Mutating a minibinder against an ABM domain-containing protein

The target is an ABM domain-containing protein from Mycobacteriaceae.

Target sequence: MSAPEGDVVAVTMFCLKPGVDPAEFERFSTELDQPTCLAVDVVLSFDAYRVTSAPDGSPADVLEVMHVADWAAWEQLRDNDPAFAPVMDGFTRLVDLSTVRTWFTHTIIADTHH

Starting binder sequence: SLEGLSEEERREAIEELKEEIEELLEEVVELLEGYFSEDDIIEFASMVRQVMEQPMHLERIKRLLNKIKEAAEKGGESEEVLYLMALLFFR

Backbone model:
């Protein structure tokens, strides 16, 4: 099965490393991660959410939703552009990488034509 | 691409790609012995295999493992190799 092509909404979840202050992640997210990703033309939106209440055994501390117009282009740029090195450094410092999971989705659109 | 394939042919192509990636991962693990501890390498390999359970990631895993292999074969800096390893788990 190939990587997703074209317009995608990617939903990512993960835990912070033990002992990481959630406020530190929030600063990283708002001051570096989101601005860097949103500067890329194919990234249409990028929202991050802290999990504040969940059923017992929540699988994540953070949920991220990224809407990308061209996933293959985004993936190539993200993986090769040195402008993302600071984002990678912050992410690997704060996030337990073994917990990162991503779902690739397509948008379900309501038919407004009656 | 897999679009012109029957379900059985698609499954076979995925299994073939997984075998290619496993062989590549074994080569990468040997090269990483010059960079990181055995425990760190075992953890890395375990995490890669976990991501491989999702077939949509396989082509990217192969591409990034080849980059890691190339960097390690050229005697690249440990920081460069570590960055490439982390990319496998970045969203």
């Amino acid at each position: 099965m190939s990587a997703p092509e074209g317009d995608v909404v990617a939903v990512t979840m993960f835990c912070l490393k033990p002992g990481v202050d959630p406020a530190e992640f929030e600063r990283f997210s708002t001051e570096l991660d989101q601005p860097t990703c949103l500067a890329v033309d194919v990234v249409l939106s990028f929202d991050a959410y802290r999990v504040t209440s969940a059923p017992d055994g929540s699988p994540a501390d953070v949920l991220e939703v990224m809407h990308v117009a061209d996933w293959a282009a985004w993936e190539q740029l993200r993986d090769n552009d040195p402008a993302f090195a600071p984002v990678m450094d912050g992410f690997t410092r704060l996030v337990d990488l073994s917990t990162v999971r991503t779902w690739f989705t397509h948008t379900i659109i309501a038919d407004t034509h009656h | 691409s897999l679009e012109g394939l029957s379900e059985e042919e698609r499954r076979e192509a995925i299994e073939e790609l997984k075998e290619e990636i496993e062989e590549l991962l074994e080569e990468v693990v040997e090269l990483l012995e010059g960079y990181f501890s055995e425990d760190d390498i075992i953890e890395f390999a375990s995490m890669v295999r976990q991501v491989m359970e999702q077939p949509m990631h396989l082509e990217r895993i192969k591409r990034l493992l080849n980059k890691i292999k190339e960097a390690a074969e050229k005697g690249g800096e440990s920081e460069e190799v570590l960055y490439l390893m982390a990319l496998l788990f970045f969203r």

However plausible they look, the structures and binding effects described here are computed predictions, not measurements.

Trial 1. The mutation modeled here is binder Arg91 to Met, and it appears to impair binding. In the parent, the best design so far, this terminal arginine forms salt bridges with target Asp33 and Glu64, rests against target Thr12 and Phe91, and makes a backbone hydrogen bond to target Arg78. Methionine cannot be placed reliably, but being uncharged, it presumably forfeits both salt bridges. The parent stays.

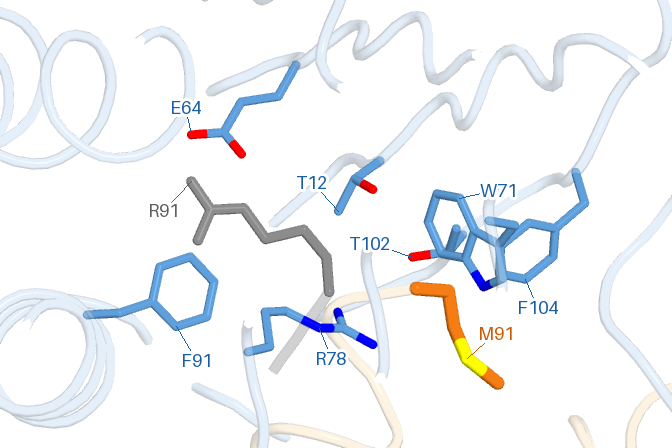
Binder Arg91 to Met, with the old side chain gray, the new one orange, and target residues including Thr12, Glu64, Arg78 and Phe91 blue. Throughout, dashed lines are the polar contacts of just the one model drawn; only those that persist from model to model count as bonds in the text.

Trial 2. For the Tyr83 to Glu variant, predicted binding deteriorates. Tyr83, on the binder's fourth helix, lies against target Ala85 and Met88. The position of glutamate is uncertain, though a charged group seems a poor match for these nonpolar neighbors. Tyrosine is retained.

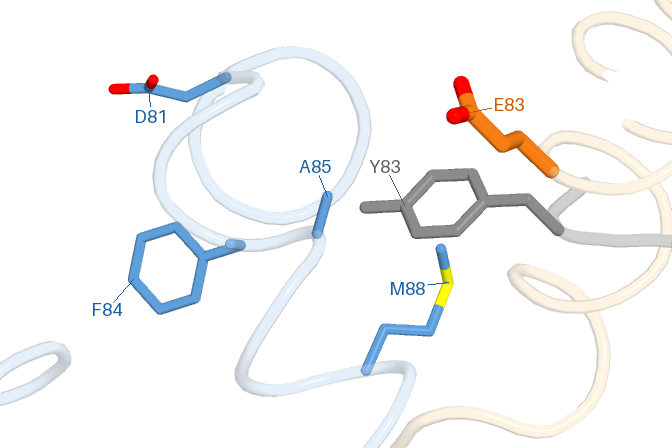
Binder Tyr83 to Glu, with target Asp81, Phe84, Ala85 and Met88.

Trial 3. With Glu43 to Lys and Ala86 to Asn, the modeled complex seems far more tightly bound. Binder position 43, on the second helix, makes no lasting target contact with either residue. On the fourth helix, Ala86 only grazes target Met88, Thr92 and Leu97, whereas the larger asparagine settles against the latter two. Binder Met56 also gains contact with target Pro4. Better filling at position 86 is a reasonable explanation, but neither mutation is tested alone. Both enter the parent.

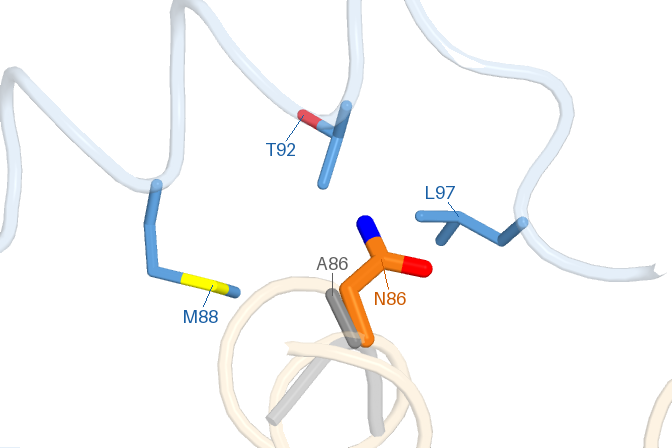
Binder Ala86 to Asn, with target Met88, Thr92 and Leu97.

Trial 4. Taken alone, Leu87 to Met is predicted to leave binding about as tight as the parent's. Both nonpolar side chains reach from the fourth helix to target Asp79 and Met88, so the swap looks conservative. Elsewhere, binder Met56 gains packing with target Trp71 and binder Arg60 with target Asp79, while binder Glu59 leaves target Ser2. The mutation is not kept.

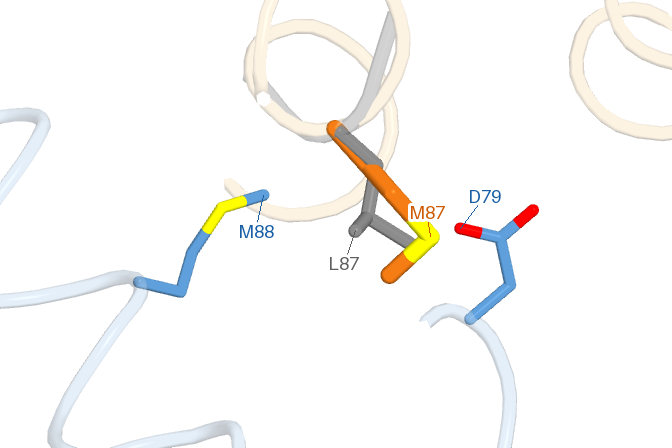
Binder Leu87 to Met, with target Asp79 and Met88.

Trial 5. This trial models Asn86 to Lys with Leu87 to Met, and the pair is expected to impair binding. Lysine still touches target Thr92 and Leu97, and methionine keeps leucine's partners. Since Met87 alone changes little, lysine is the likely cause. Perhaps a long, charged side chain suits this patch less than a compact amide does. The parent stands.

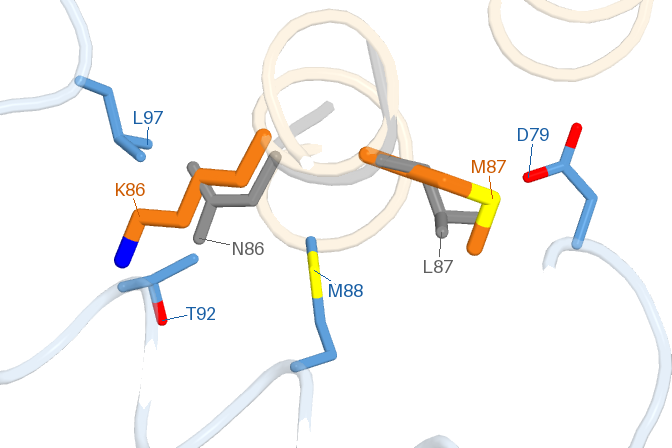
Binder Asn86 to Lys and Leu87 to Met, with target Asp79, Met88, Thr92 and Leu97.

Trial 6. For the variant combining Glu59 to Leu and Phe89 to Trp, computed binding deteriorates sharply. On the binder's third helix, Glu59 rests on target Ser2, while leucine merely brushes target Met1 and Ser2. On the fourth, tryptophan keeps phenylalanine's contact with target Leu97, but binder Asn86 loses its own. The bigger ring may disturb its neighbor, although either mutation could be responsible. Both are dropped.

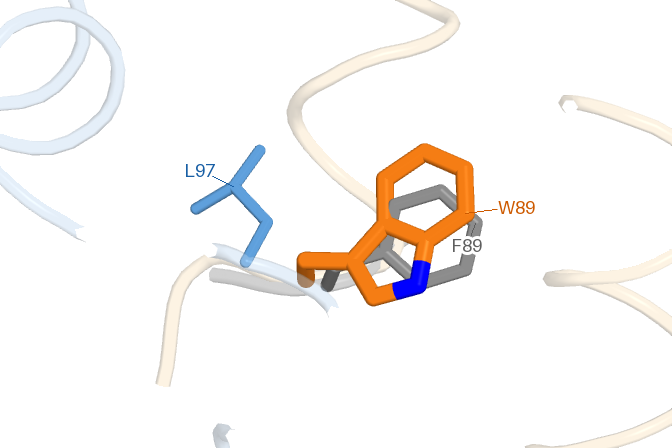
Binder Phe89 to Trp, with target Leu97.

Trial 7. With Val29 to Gln, His57 to Lys and Leu87 to Met, the predicted complex seems more tightly bound. Binder position 29, on the first helix, has no stable target contact before or after. On the third helix, lysine preserves histidine's packing against target Phe104 and adds a hydrogen bond to target Thr102. Met87 keeps leucine's contacts. Meanwhile, binder Arg91 trades target Thr12 for Phe46, and binder Arg63 loses its salt bridge to target Glu75. The new hydrogen bond may help, but its effect is not isolated. All three mutations carry forward.

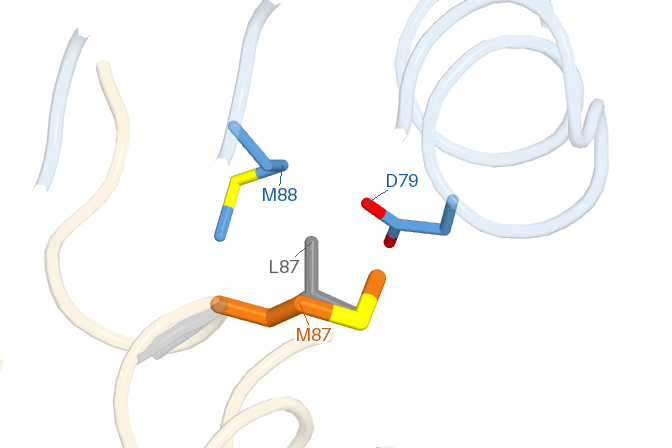
Binder Leu87 to Met, with target Asp79 and Met88.

Trial 8. Taken together, Lys57 to Phe and Arg91 to Lys are predicted to give looser binding than the parent's. Phenylalanine stays against target Phe104 but loses the hydrogen bond to target Thr102. Binder Lys91 preserves the salt bridges to target Asp33 and Glu64, yet no longer touches target Phe46. Either loss could matter, and the parent remains.

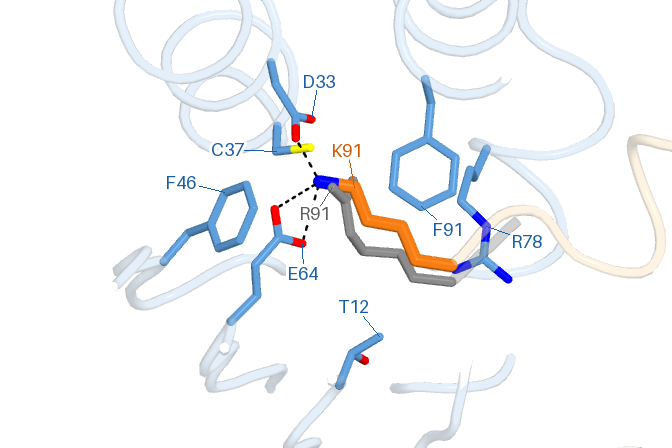
Binder Arg91 to Lys, with target residues including Asp33, Phe46, Glu64 and Phe91.

Trial 9. Here Tyr83 to Lys and Asn86 to Lys are modeled, and they appear to weaken binding. Binder Lys83 loses target Met88 and scarcely reaches target Ala85, while binder Lys86 keeps target Thr92 but loses target Leu97. As in trials 2 and 5, charge seems unwelcome along this largely nonpolar surface. Neither mutation is kept.

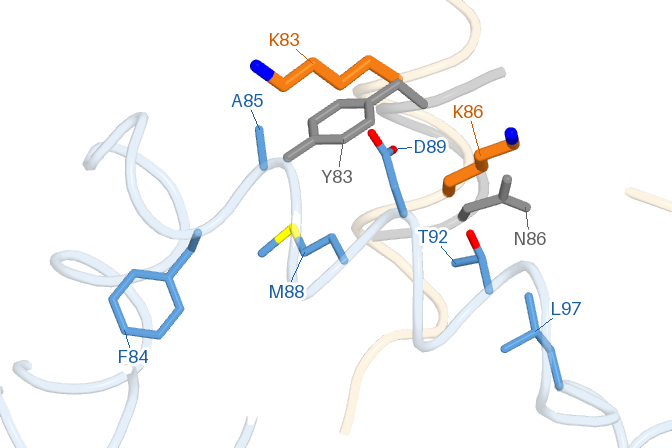
Binder Tyr83 to Lys and Asn86 to Lys, with target residues including Ala85, Met88, Thr92 and Leu97.

Trial 10. For the Phe90 to Leu and Arg91 to Tyr variant, binding is expected to deteriorate. In the binder's terminal loop, Phe90 lies against target Arg78, Val87, Met88 and Phe91, and the smaller leucine misses Val87. Tyrosine finds new packing, including target Cys37 and Met66, and hydrogen bonds to target Asp33, but both salt bridges disappear. The added contacts apparently fail to cover these losses, and the parent stays.

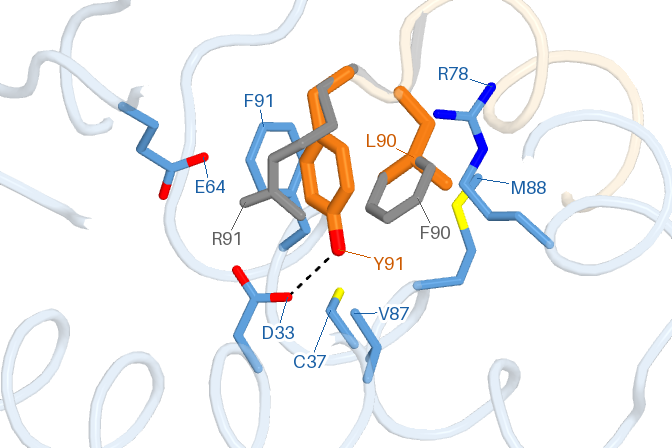
Binder Phe90 to Leu and Arg91 to Tyr, with target residues including Asp33, Cys37, Glu64, Val87 and Phe91.

Trial 11. With Ile14 to Val, the modeled complex seems about as tightly bound. Neither residue holds a consistent target contact from this first-helix position, so trimming one carbon plausibly matters little. Isoleucine is retained.

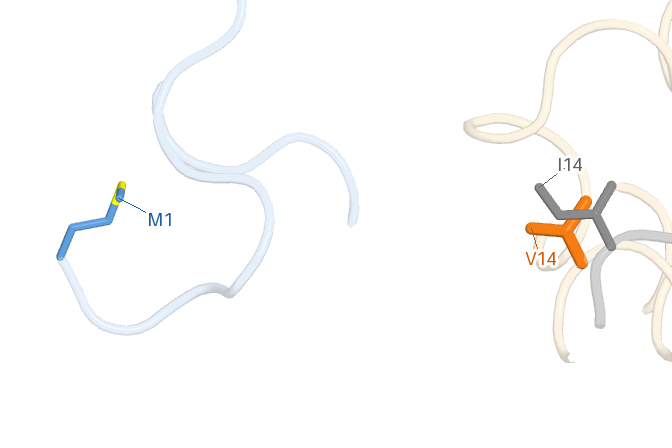
Binder Ile14 to Val, with target Met1.

Trial 12. As a group, Met56 to Ser, Arg60 to Asn and Asn86 to Asp are predicted to make binding far weaker than the parent's. On the third helix, serine keeps target Phe104 but exchanges target Trp71 for Pro4. Binder Asn60 still touches target Glu75 and avoids arginine's like-charge approach to target Arg78, but gives up the salt bridge to target Asp79. Binder Asp86 keeps asparagine's partners while bringing a charge beside target Leu97. Binder Lys57 also loses its hydrogen bond. The cost cannot be divided among the three mutations, and all are discarded.

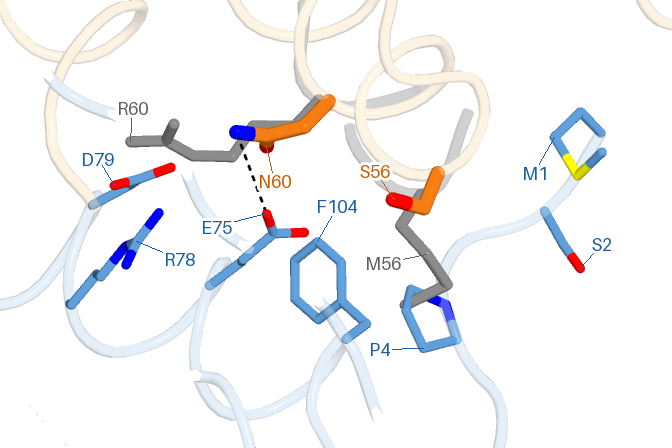
Binder Met56 to Ser and Arg60 to Asn, with target residues including Pro4, Glu75, Arg78, Asp79 and Phe104.

Trial 13. The modeled mutations are Met56 to Tyr, Tyr83 to Trp and Phe90 to Trp, and they appear to leave binding essentially unaffected. Binder Tyr56 touches target Pro4 and Phe104 but loses target Trp71. Each tryptophan keeps the partners of the ring it replaces, suggesting room for larger aromatics without a clear benefit. The parent is unchanged.

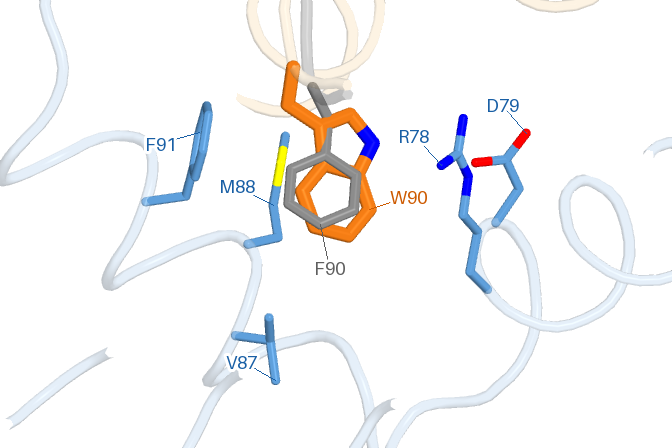
Binder Phe90 to Trp, with target Arg78, Asp79, Val87, Met88 and Phe91.

Trial 14. For the Tyr83 to Phe variant, predicted binding persists nearly unchanged. Phenylalanine covers target Ala85 and Met88 as tyrosine does. Because only the hydroxyl is removed, the ring is probably what matters here. Tyrosine stays in the parent.

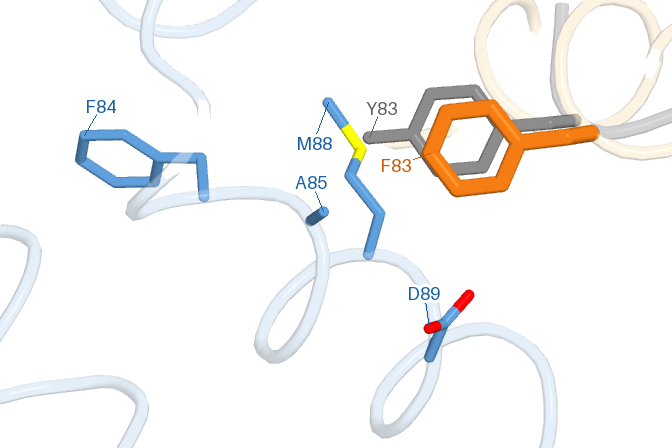
Binder Tyr83 to Phe, with target Phe84, Ala85, Met88 and Asp89.

Trial 15. With Lys57 to Tyr, Arg63 to Asn and Phe89 to Ile, the computed complex seems far more loosely bound. In the parent, Lys57 engages target Thr102 and Phe104, Arg63 on the third helix touches target Gln76 and pairs with target Asp79, and Phe89 meets target Leu97. None of the replacements can be positioned with confidence, so the contacts cannot identify the cause. All are dropped.

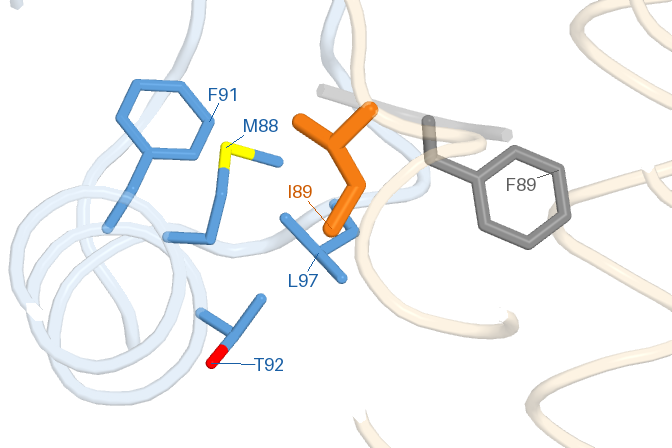
Binder Phe89 to Ile, with target Met88, Phe91, Thr92 and Leu97.

Trial 16. Taken as a pair, Lys57 to Gly and Phe90 to Arg may well match the parent in predicted binding. Glycine gives up lysine's contacts with target Thr102 and Phe104. Arginine loses target Val87 and Phe91 but keeps Met88 and Arg78, hydrogen bonding to the latter's backbone despite their like charges. The contacts do not readily explain why these losses cost so little. The parent stands.

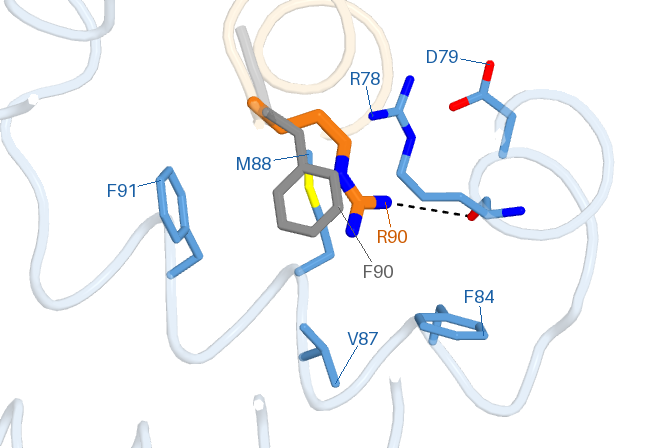
Binder Phe90 to Arg, with target residues including Arg78, Val87, Met88 and Phe91.

Trial 17. The mutation modeled in this case is Ile61 to Thr, and it appears to enhance binding. Neither side chain at this third-helix position steadily touches the target. Elsewhere, binder Ile14 gains contact with target Met1, and binder Gln54 with target Phe104. The effect is presumably indirect, perhaps because the smaller residue lets the binder settle differently. The mutation is kept.

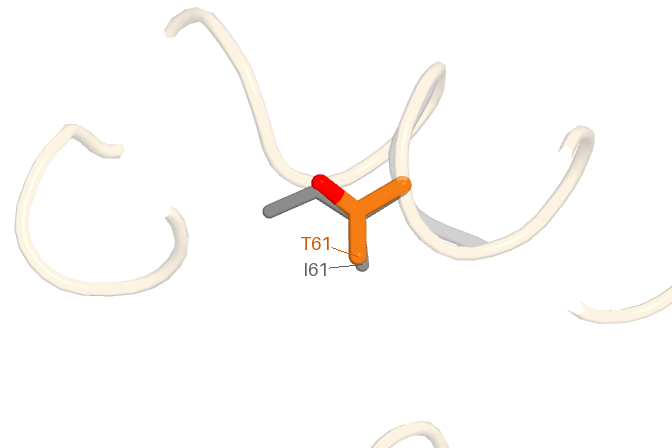
Binder Ile61 to Thr, with no target residue near enough to draw.

The best design overall carries Val29 to Gln, Glu43 to Lys, His57 to Lys, Ile61 to Thr, Ala86 to Asn and Leu87 to Met. Its interface is modeled with confidence, and it is predicted to bind far better than the starting design.

Final binder sequence: SLEGLSEEERREAIEELKEEIEELLEEVQELLEGYFSEDDIIKFASMVRQVMEQPMKLERTKRLLNKIKEAAEKGGESEEVLYLMNMLFFR

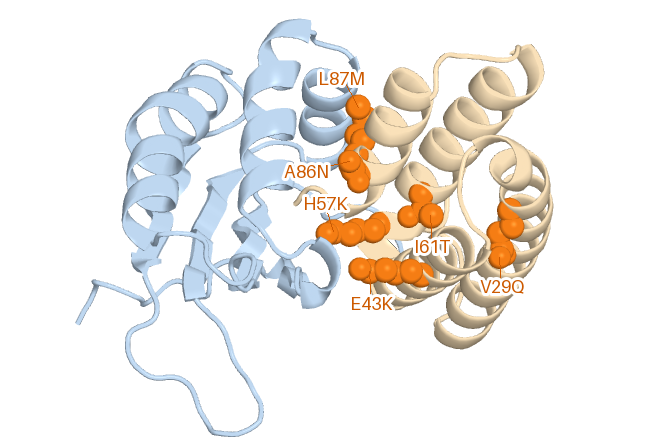
The whole final complex, with the target pale blue, the binder pale orange, and side chains that differ from the start as orange spheres.

The predictions favor a binder whose fourth helix and tail cover the nonpolar surface around target Met88, Phe91 and Leu97. That means an aromatic ring at binder position 83, a compact, neutral asparagine at 86, leucine or methionine at 87, and phenylalanine at 89 and 90, although 90 tolerates tryptophan or arginine in the combinations tried. At binder position 91 they favor arginine, which pairs with target Asp33 and Glu64.

On the binder's third helix, the favored design has Arg60 and Arg63 facing target Asp79, Met56 and Lys57 against target Phe104, and threonine at 61, outside direct contact. Positions 56 and 57 appear to allow some variation. The predictions argue against charge at binder positions 83 and 86 and against replacing Arg91. More tentatively, because the evidence comes only from combined mutations, they also discourage replacing binder Arg60, Arg63 or Phe89.